# Side-chain swaps in a minibinder against a Lactobacillales minor capsid protein

The target is a minor capsid protein from Lactobacillales, and the sequence shown may be a single domain of it.

Target: MRMPKPPIEMLNETVGYLEYIGEGDYNKREYGDEQTIHHVRIDRSSKYSWNGKSKEIQYKAAVLCYQGVTTPLPNFKEQSILRFDGVDHVIVNVIPNKEPFKDALYSVELEVL

Starting minibinder, 71 residues: SAEYERRMAKVQEQNQPKRARKSELAKMLAKVAAKLNKDPGNDKLAAEFAKLMDEHVRIKKEIDASVAAVN

Structure prediction before any mutation:
């Protein structure tokens, strides 16, 4: 039994992905060539937490990717760039979700700034 | 167990200054990223972004390590 996935029409956005390789000379961060990732959903609702006095930002958006629908589906790395809406966003958290009762990827959530 | 929960609560309390700094770094990173998108060749902004990101990564690793050690 497999968990149902969103219909492809709900995963109708595209992002660019530039994988973080490391720091090069002169403290410059180096990235690989842009890969175009198709069939994602971008949730542009920023997430905040309360610290007792003010709201504090946790991330500005989440990008939702699903195994078997999102293509290509690389092994996303923290510190990499997601490019959408004409803006480069840094990935600050990669959250994989697995199928119940088997060791198989279901989806990946990417939290960006 | 009650002992594990007590140790975890203490670790999370000790992490509060680090979590506050991490959140402040996220705000600064968002601002510097916005400026870089308008001026992508600016080496000063790129260096500032790299410095802030390194500190954010270091603090996240420290928090994660302290939580993992509570077994």
């Amino acid at each position: 039994m497999r968990m149902p996935k969103p219909p492809i029409e709900m995963l109708n956005e595209t992002v660019g992905y530039l994988e973080y390789i490391g720091e090069g000379d002169y403290n410059k961060r180096e990235y690989g060539d842009e890969q175009t990732i198709h069939h994602v959903r971008i949730d542009r609702s920023s997430k905040y937490s309360w610290n007792g006095k003010s709201k504090e930002i946790q991330y500005k958006a989440a990008v939702l990717c699903y195994q078997g629908v999102t293509t290509p589906l690389p092994n996303f790395k923290e510190q990499s760039i997601l490019r959408f809406d004409g803006v480069d966003h840094v990935i600050v958290n990669v959250i994989p979700n697995k199928e119940p009762f088997k060791d198989a990827l279901y989806s990946v959530e990417l939290e960006v700034l | 167990s009650a002992e594990y929960e007590r140790r975890m609560a203490k670790v999370q309390e000790q992490n509060q200054p680090k979590r506050a700094r991490k959140s402040e770094l996220a705000k600064m990173l968002a601002k510097v990223a916005a400026k870089l998108n308008k001026d992508p060749g600016n080496d000063k902004l790129a260096a500032e972004f790299a410095k802030l990101m390194d500190e954010h990564v270091r603090i996240k690793k420290e928090i994660d390590a302290s939580v993992a050690a509570v077994n």

The site on the target is built mostly from strands. It offers nonpolar side chains, including Ile57, Val90, Val92 and Leu113, among charged ones such as Glu23, Arg29, Glu56, Lys60 and Asp88 and the amides of Gln79 and Asn93. Loops contribute Asn27, Asn51 and Glu78.

All structures and outcomes described here are computed, not measured. Each trial makes one swap in the parent, meaning the best design so far. The first parent is the starting design, which has no reliable predicted position on the target.

## Trial 1: L29F

Leu29, in helix 1 of the binder, becomes phenylalanine. With the parent's pose uncertain, the leucine has no assignable partners. The variant comes out behind in the prediction and is dropped. It also lacks a dependable pose, so contacts cannot explain why the aromatic ring does worse.

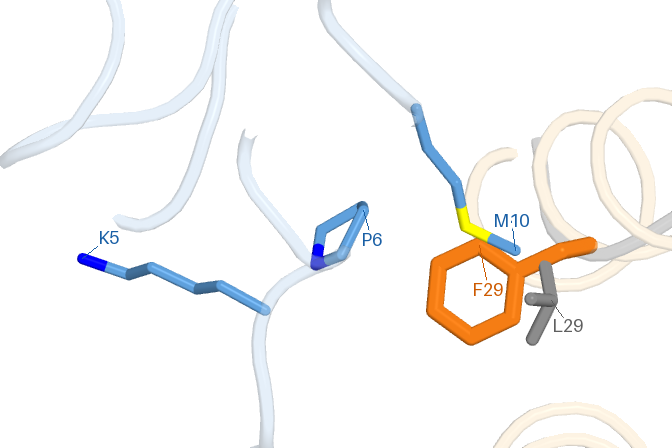
L29F near target Lys5, Pro6 and Met10, with the parent laid onto the variant's pose, the old side chain in gray, the new in orange and target residues in blue. Throughout, dashed lines are the polar contacts of just the one model drawn; a bond that most other predictions lack is treated as absent in the text.

## Trial 2: A26M

Methionine replaces the binder's Ala26, another helix 1 residue without defined contacts. The swap is predicted to be tolerated, with little change either way. The binder's placement remains unresolved, and the starting design stays the parent.

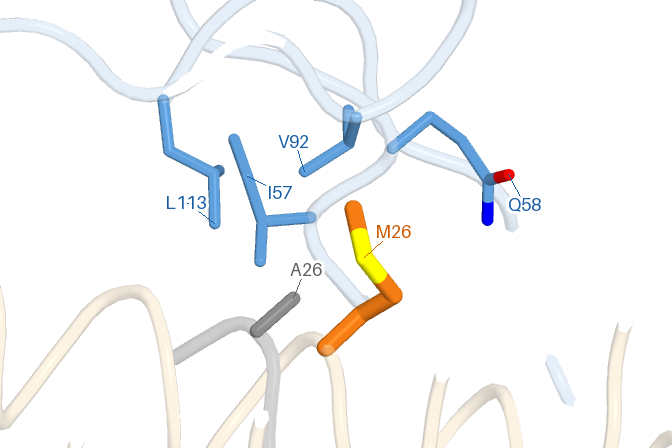
A26M with target Ile57, Gln58, Val92 and Leu113.

## Trial 3: A50S

In helix 2 of the binder, Ala50, which likewise has no assignable partner, becomes serine. This is predicted to improve binding, and the variant becomes the parent.

The complex now has a defined pose, in which Ser50 lies against target Arg29 and forms a hydrogen bond with it. Serine adds only a hydroxyl to alanine. It probably helps by giving the arginine a polar partner while demanding very little extra room.

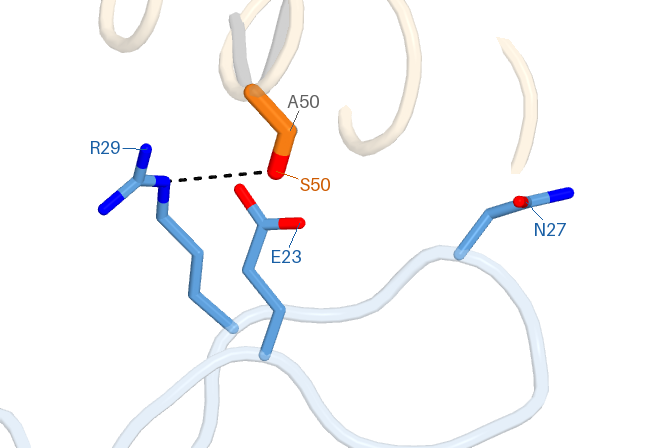
A50S with target Glu23, Asn27 and Arg29.

## Trial 4: S50E

The binder's Ser50, hydrogen-bonded to target Arg29, is changed to glutamate. The predicted effect is strongly negative, and serine is kept.

The variant can no longer be placed with confidence. A carboxylate might seem a natural partner for arginine, but glutamate is much longer than serine, and target Glu23 is also nearby. Crowding or charge repulsion could explain why a small, neutral hydroxyl does better.

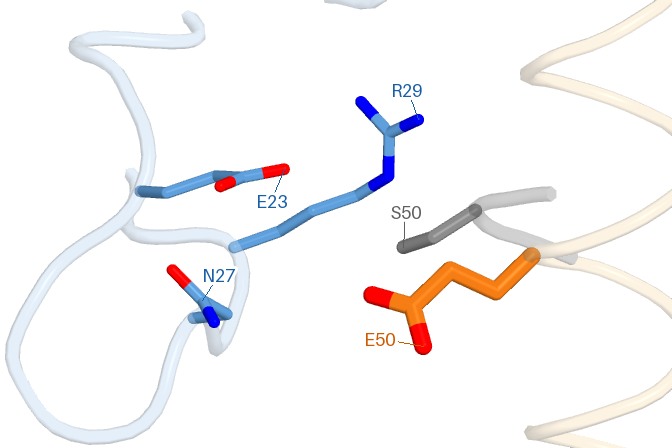
S50E with target Glu23, Asn27 and Arg29.

## Trial 5: M53Q

Met53, in binder helix 2, rests against target Arg29, Gln79 and Val90. With glutamine in its place, the design comes out far behind in the prediction, so methionine stays.

No reliable pose remains. Glutamine is close to methionine in size, which suggests that polarity is the problem. An amide gives up hydrogen bonds to water when it is buried, and a valine side chain cannot replace them.

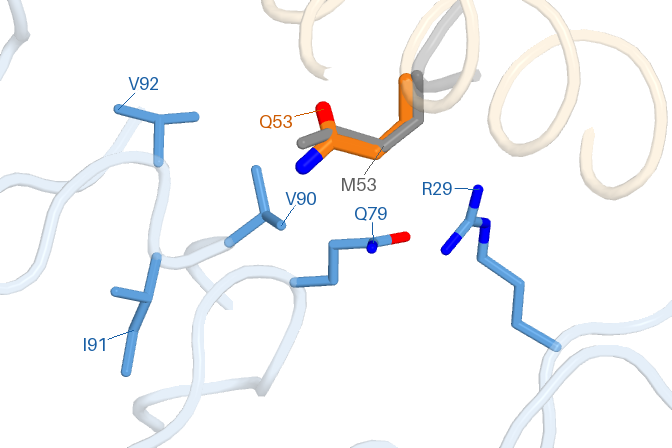
M53Q laid onto the parent's pose, with target Arg29, Gln79, Val90, Ile91 and Val92.

## Trial 6: S23E

Glutamate is tried at Ser23 of binder helix 1, which touches target Glu56 and hydrogen-bonds to the backbone of target Ile57. The swap is predicted to be highly damaging and is not carried forward.

The binder's position becomes uncertain. A hydrogen bond from serine to backbone requires a close approach, which a longer side chain would probably obstruct. Glutamate also lacks the hydroxyl donor and would bring negative charge toward Glu56.

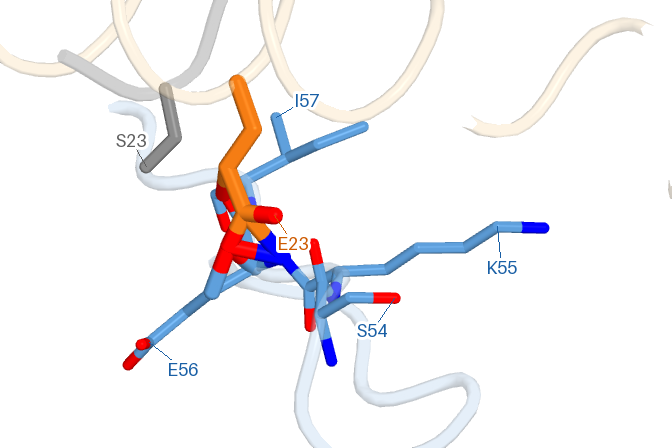
S23E with target Ser54, Lys55, Glu56 and Ile57.

## Trial 7: R19T

Arg19, in binder helix 1, only grazes target Glu56 and is replaced by threonine. The two designs are about level by the score, and the parent stands.

Threonine makes the same marginal contact. Although arginine and glutamate carry opposite charges, this pair apparently contributes little.

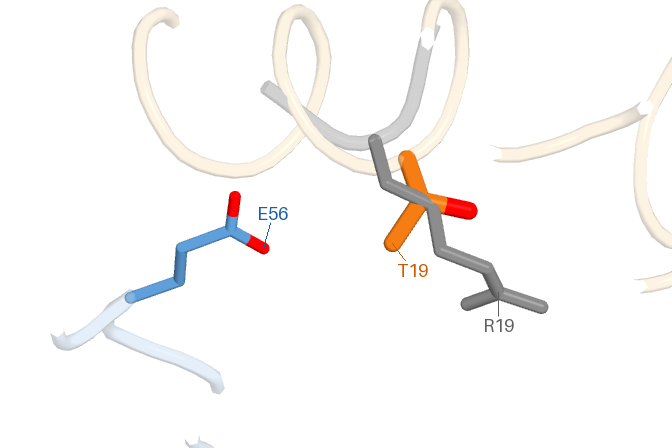
R19T with target Glu56.

## Trial 8: M53K

Lysine replaces the binder's Met53, which contacts target Arg29, Gln79 and Val90. This is predicted to impair binding severely, and the parent is unchanged.

The variant has no trustworthy pose. Lysine has a flexible hydrocarbon stem, but its positive tip would lie near Arg29 and might be partly buried. Since neutral glutamine also fares badly, the simplest inference is that this position needs a nonpolar side chain.

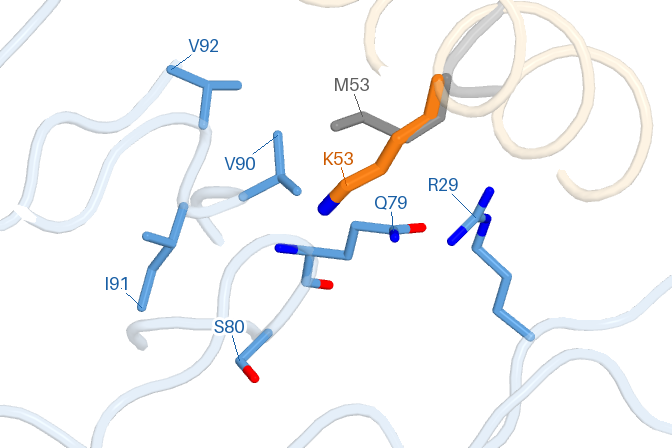
M53K laid onto the parent's pose, with target residues including Arg29, Gln79, Val90 and Val92.

## Trial 9: K60N

The binder's Lys60, in helix 2, forms a salt bridge with target Glu78 and lies against target Asn93. The variant with asparagine here is far inferior by the score, so lysine is retained.

Confidence in the pose is lost. Asparagine is short and uncharged, so it cannot form the salt bridge and may not reach Asn93 either. This swap does not separate the value of length from that of charge.

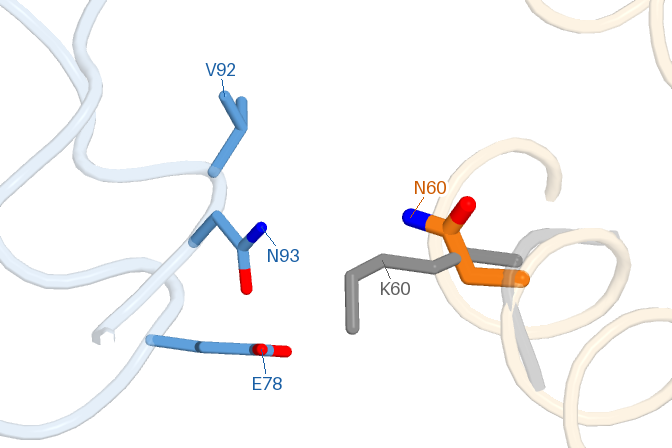
K60N laid onto the parent's pose, with target Glu78, Val92 and Asn93.

## Trial 10: L29I

In the current parent, binder Leu29 sits against target Leu113. Exchanging it for isoleucine is predicted to be advantageous, and the swap joins A50S in the parent.

Ile29 meets the same target residue, so the contacts alone do not explain the gain. Moving the branch closer to the backbone may give a better fit. The setback with phenylalanine is compatible with a preference for a compact aliphatic shape, although that trial used a different parent.

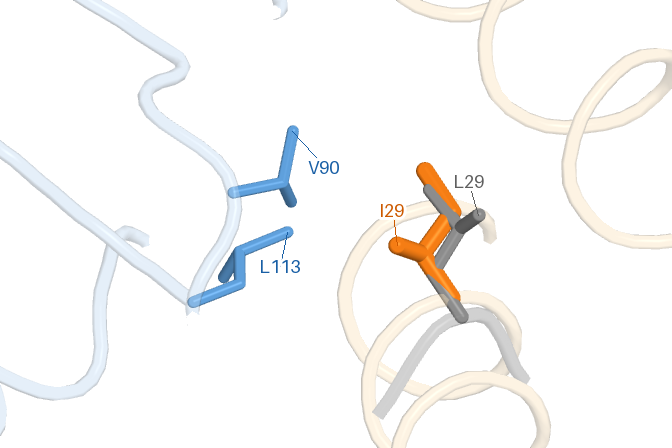
L29I with target Val90 and Leu113.

## Trial 11: A33Q

Ala33, one turn farther along binder helix 1, makes no consistent contact with the target and is changed to glutamine. The variant comes out ahead in the prediction and takes over as parent.

Gln33 lies against target Asp88. The longer side chain probably spans a gap that a methyl group cannot, and its neutral amide suits an acidic neighbour, although no hydrogen bond is assigned to the pair.

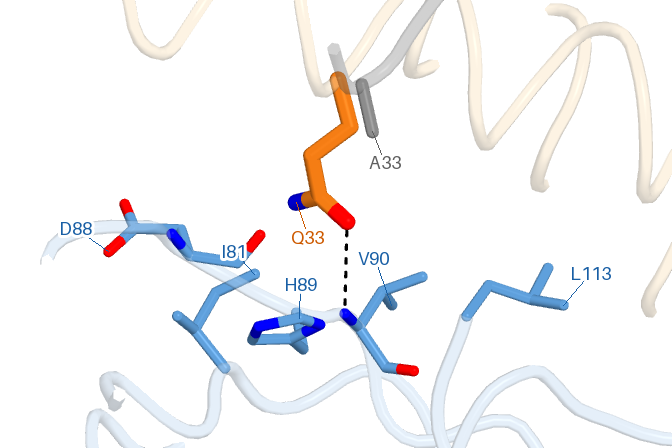
A33Q with target Ile81, Asp88, His89, Val90 and Leu113.

## Trial 12: Q33Y

The binder's Gln33, in contact with target Asp88, becomes tyrosine. The predicted effect is large and negative, and glutamine stays.

Tyr33 hydrogen-bonds to the backbone of Asp88 and touches target Val90, but the pose shifts. Binder Lys22 gains a hydrogen bond to target Asn93, while binder Lys27 and Ala30 meet target Glu56 and Leu113, respectively. Meanwhile, binder Ser23 loses both Glu56 and its hydrogen bond to the target's Ile57 backbone, and binder Ala26 leaves Leu113. The bulky ring seems to fit only by displacing helix 1, and the new contacts apparently do not repay the lost ones.

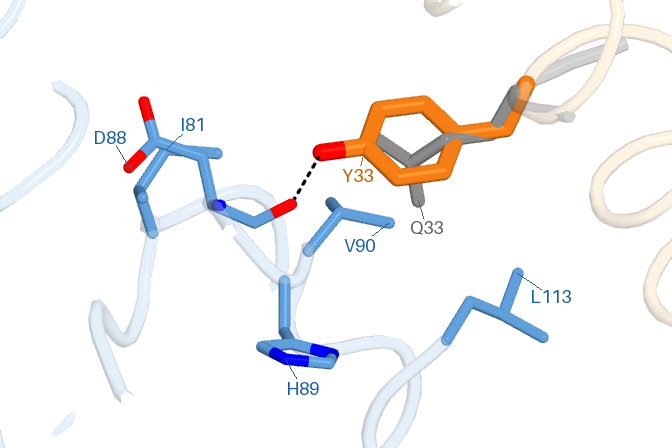
Q33Y with target Ile81, Asp88, His89, Val90 and Leu113, the parent being laid onto the variant's pose.

## Trial 13: R19K

Lysine takes the place of binder Arg19, which brushes target Glu56. The predicted effect is roughly neutral, and arginine remains.

Lysine touches Glu56 just as lightly. Keeping the charge, as here, and removing it, as with threonine, give similar results, which suggests a peripheral position.

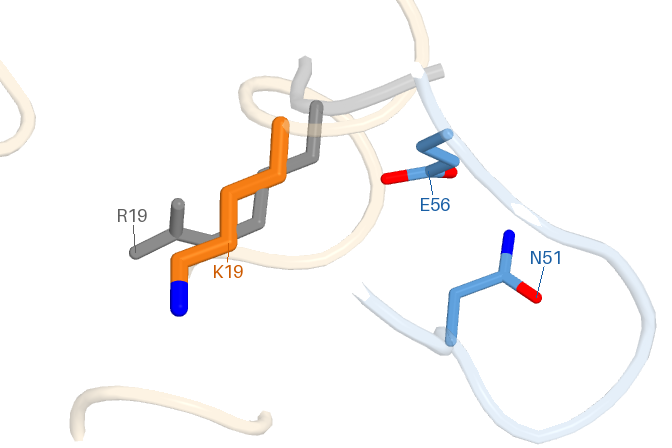
R19K with target Asn51 and Glu56.

## Trial 14: A47L

Ala47, in binder helix 2, is in faint contact with target Tyr26 and Asn27. A swap to leucine is predicted to be tolerated but brings no clear gain, so it is not adopted.

Leu47 still only skims these residues, and a hydrogen bond that the parent's Ser50 makes to target Glu23 disappears. The added nonpolar bulk seems to find little surface to cover.

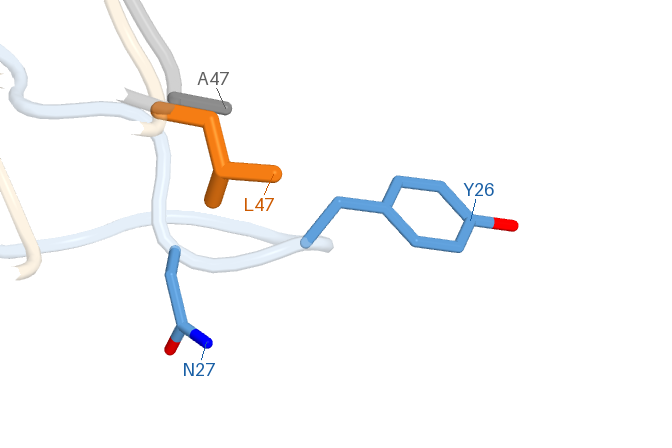
A47L with target Tyr26 and Asn27.

## Trial 15: A30M

Ala30 of binder helix 1, which scarcely reaches the target's Lys60, becomes methionine. The variant is superior by the score and is the new parent.

Met30 nestles against target Ile57, Lys60 and Leu113. Its flexible chain probably fills space between the aliphatic residues and the lysine's hydrocarbon stem. Binder Gln16 also gains a hydrogen bond to the backbone of target Asn51, so part of the benefit may come from better seating of the helix.

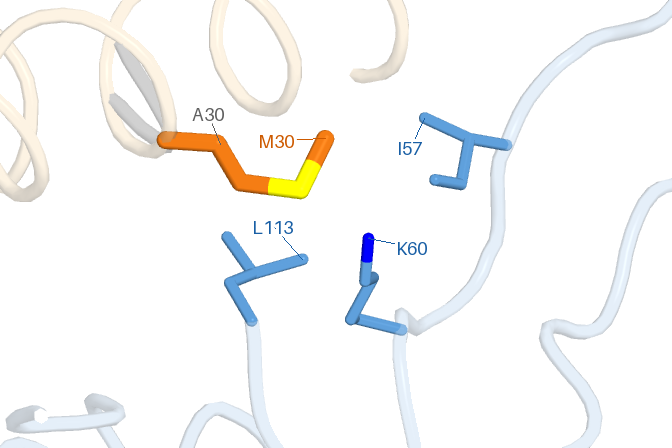
A30M with target Ile57, Lys60 and Leu113.

## Trial 16: V57D

Aspartate replaces Val57, which leans on target Gln79 from binder helix 2. The swap is predicted to impair binding, and valine is kept.

Asp57 forms a hydrogen bond with Gln79 but places its negative charge close to target Glu78. On the other helix, binder Gln33 loses contact with target Asp88, and binder Asn37 loses its hydrogen bond to that residue's backbone. The repulsion and these distant losses probably outweigh the new bond.

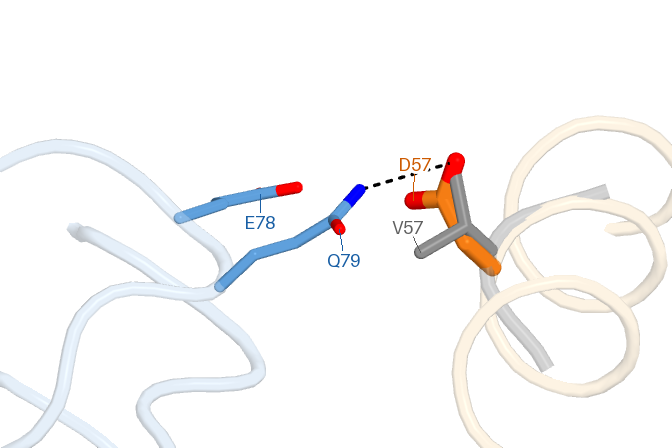
V57D with target Glu78 and Gln79.

## The resulting design: L29I/A30M/A33Q/A50S

The best design is the one from trial 15. It comes out far ahead of the start in the prediction, and its interface is modelled with confidence.

Final sequence: SAEYERRMAKVQEQNQPKRARKSELAKMIMKVQAKLNKDPGNDKLAAEFSKLMDEHVRIKKEIDASVAAVN

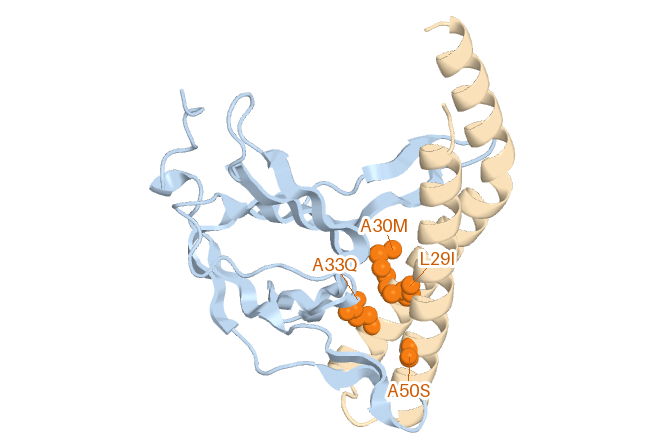
The whole final complex, with the target in pale blue, the binder in pale orange and the side chains that differ from the start as orange spheres.

## What this target wants from a binder

The predictions favor nonpolar side chains over the target's aliphatic surface. On binder helix 1, these are Ile29 against target Leu113 and Met30 across target Ile57, Lys60 and Leu113. On helix 2, Met53 covers target Arg29, Gln79 and Val90, with Val57 also resting on Gln79. Binder Phe49 and His56 extend the modelled contact over target Val90 and Val92, though neither is varied here.

Among polar residues, the predictions favor a length matched to the gap. Serine suits binder positions 23 and 50, facing the target's Ile57 backbone and its Glu23 and Arg29, respectively. Longer side chains suit position 33, where glutamine reaches target Asp88, and position 60, where lysine pairs with target Glu78. Salt bridges from binder Asp43 and Asp54 to target Lys28 and Arg29 also appear, but their importance is untested. Binder positions 19 and 47 seem indifferent to the swaps tried.

The predictions disfavor acidic side chains at binder positions 23, 50 and 57, each of which lies near a target glutamate. They also weigh against polar or charged replacements for Met53, a short neutral residue at position 60, and aromatic bulk at position 33 and, less certainly, at position 29.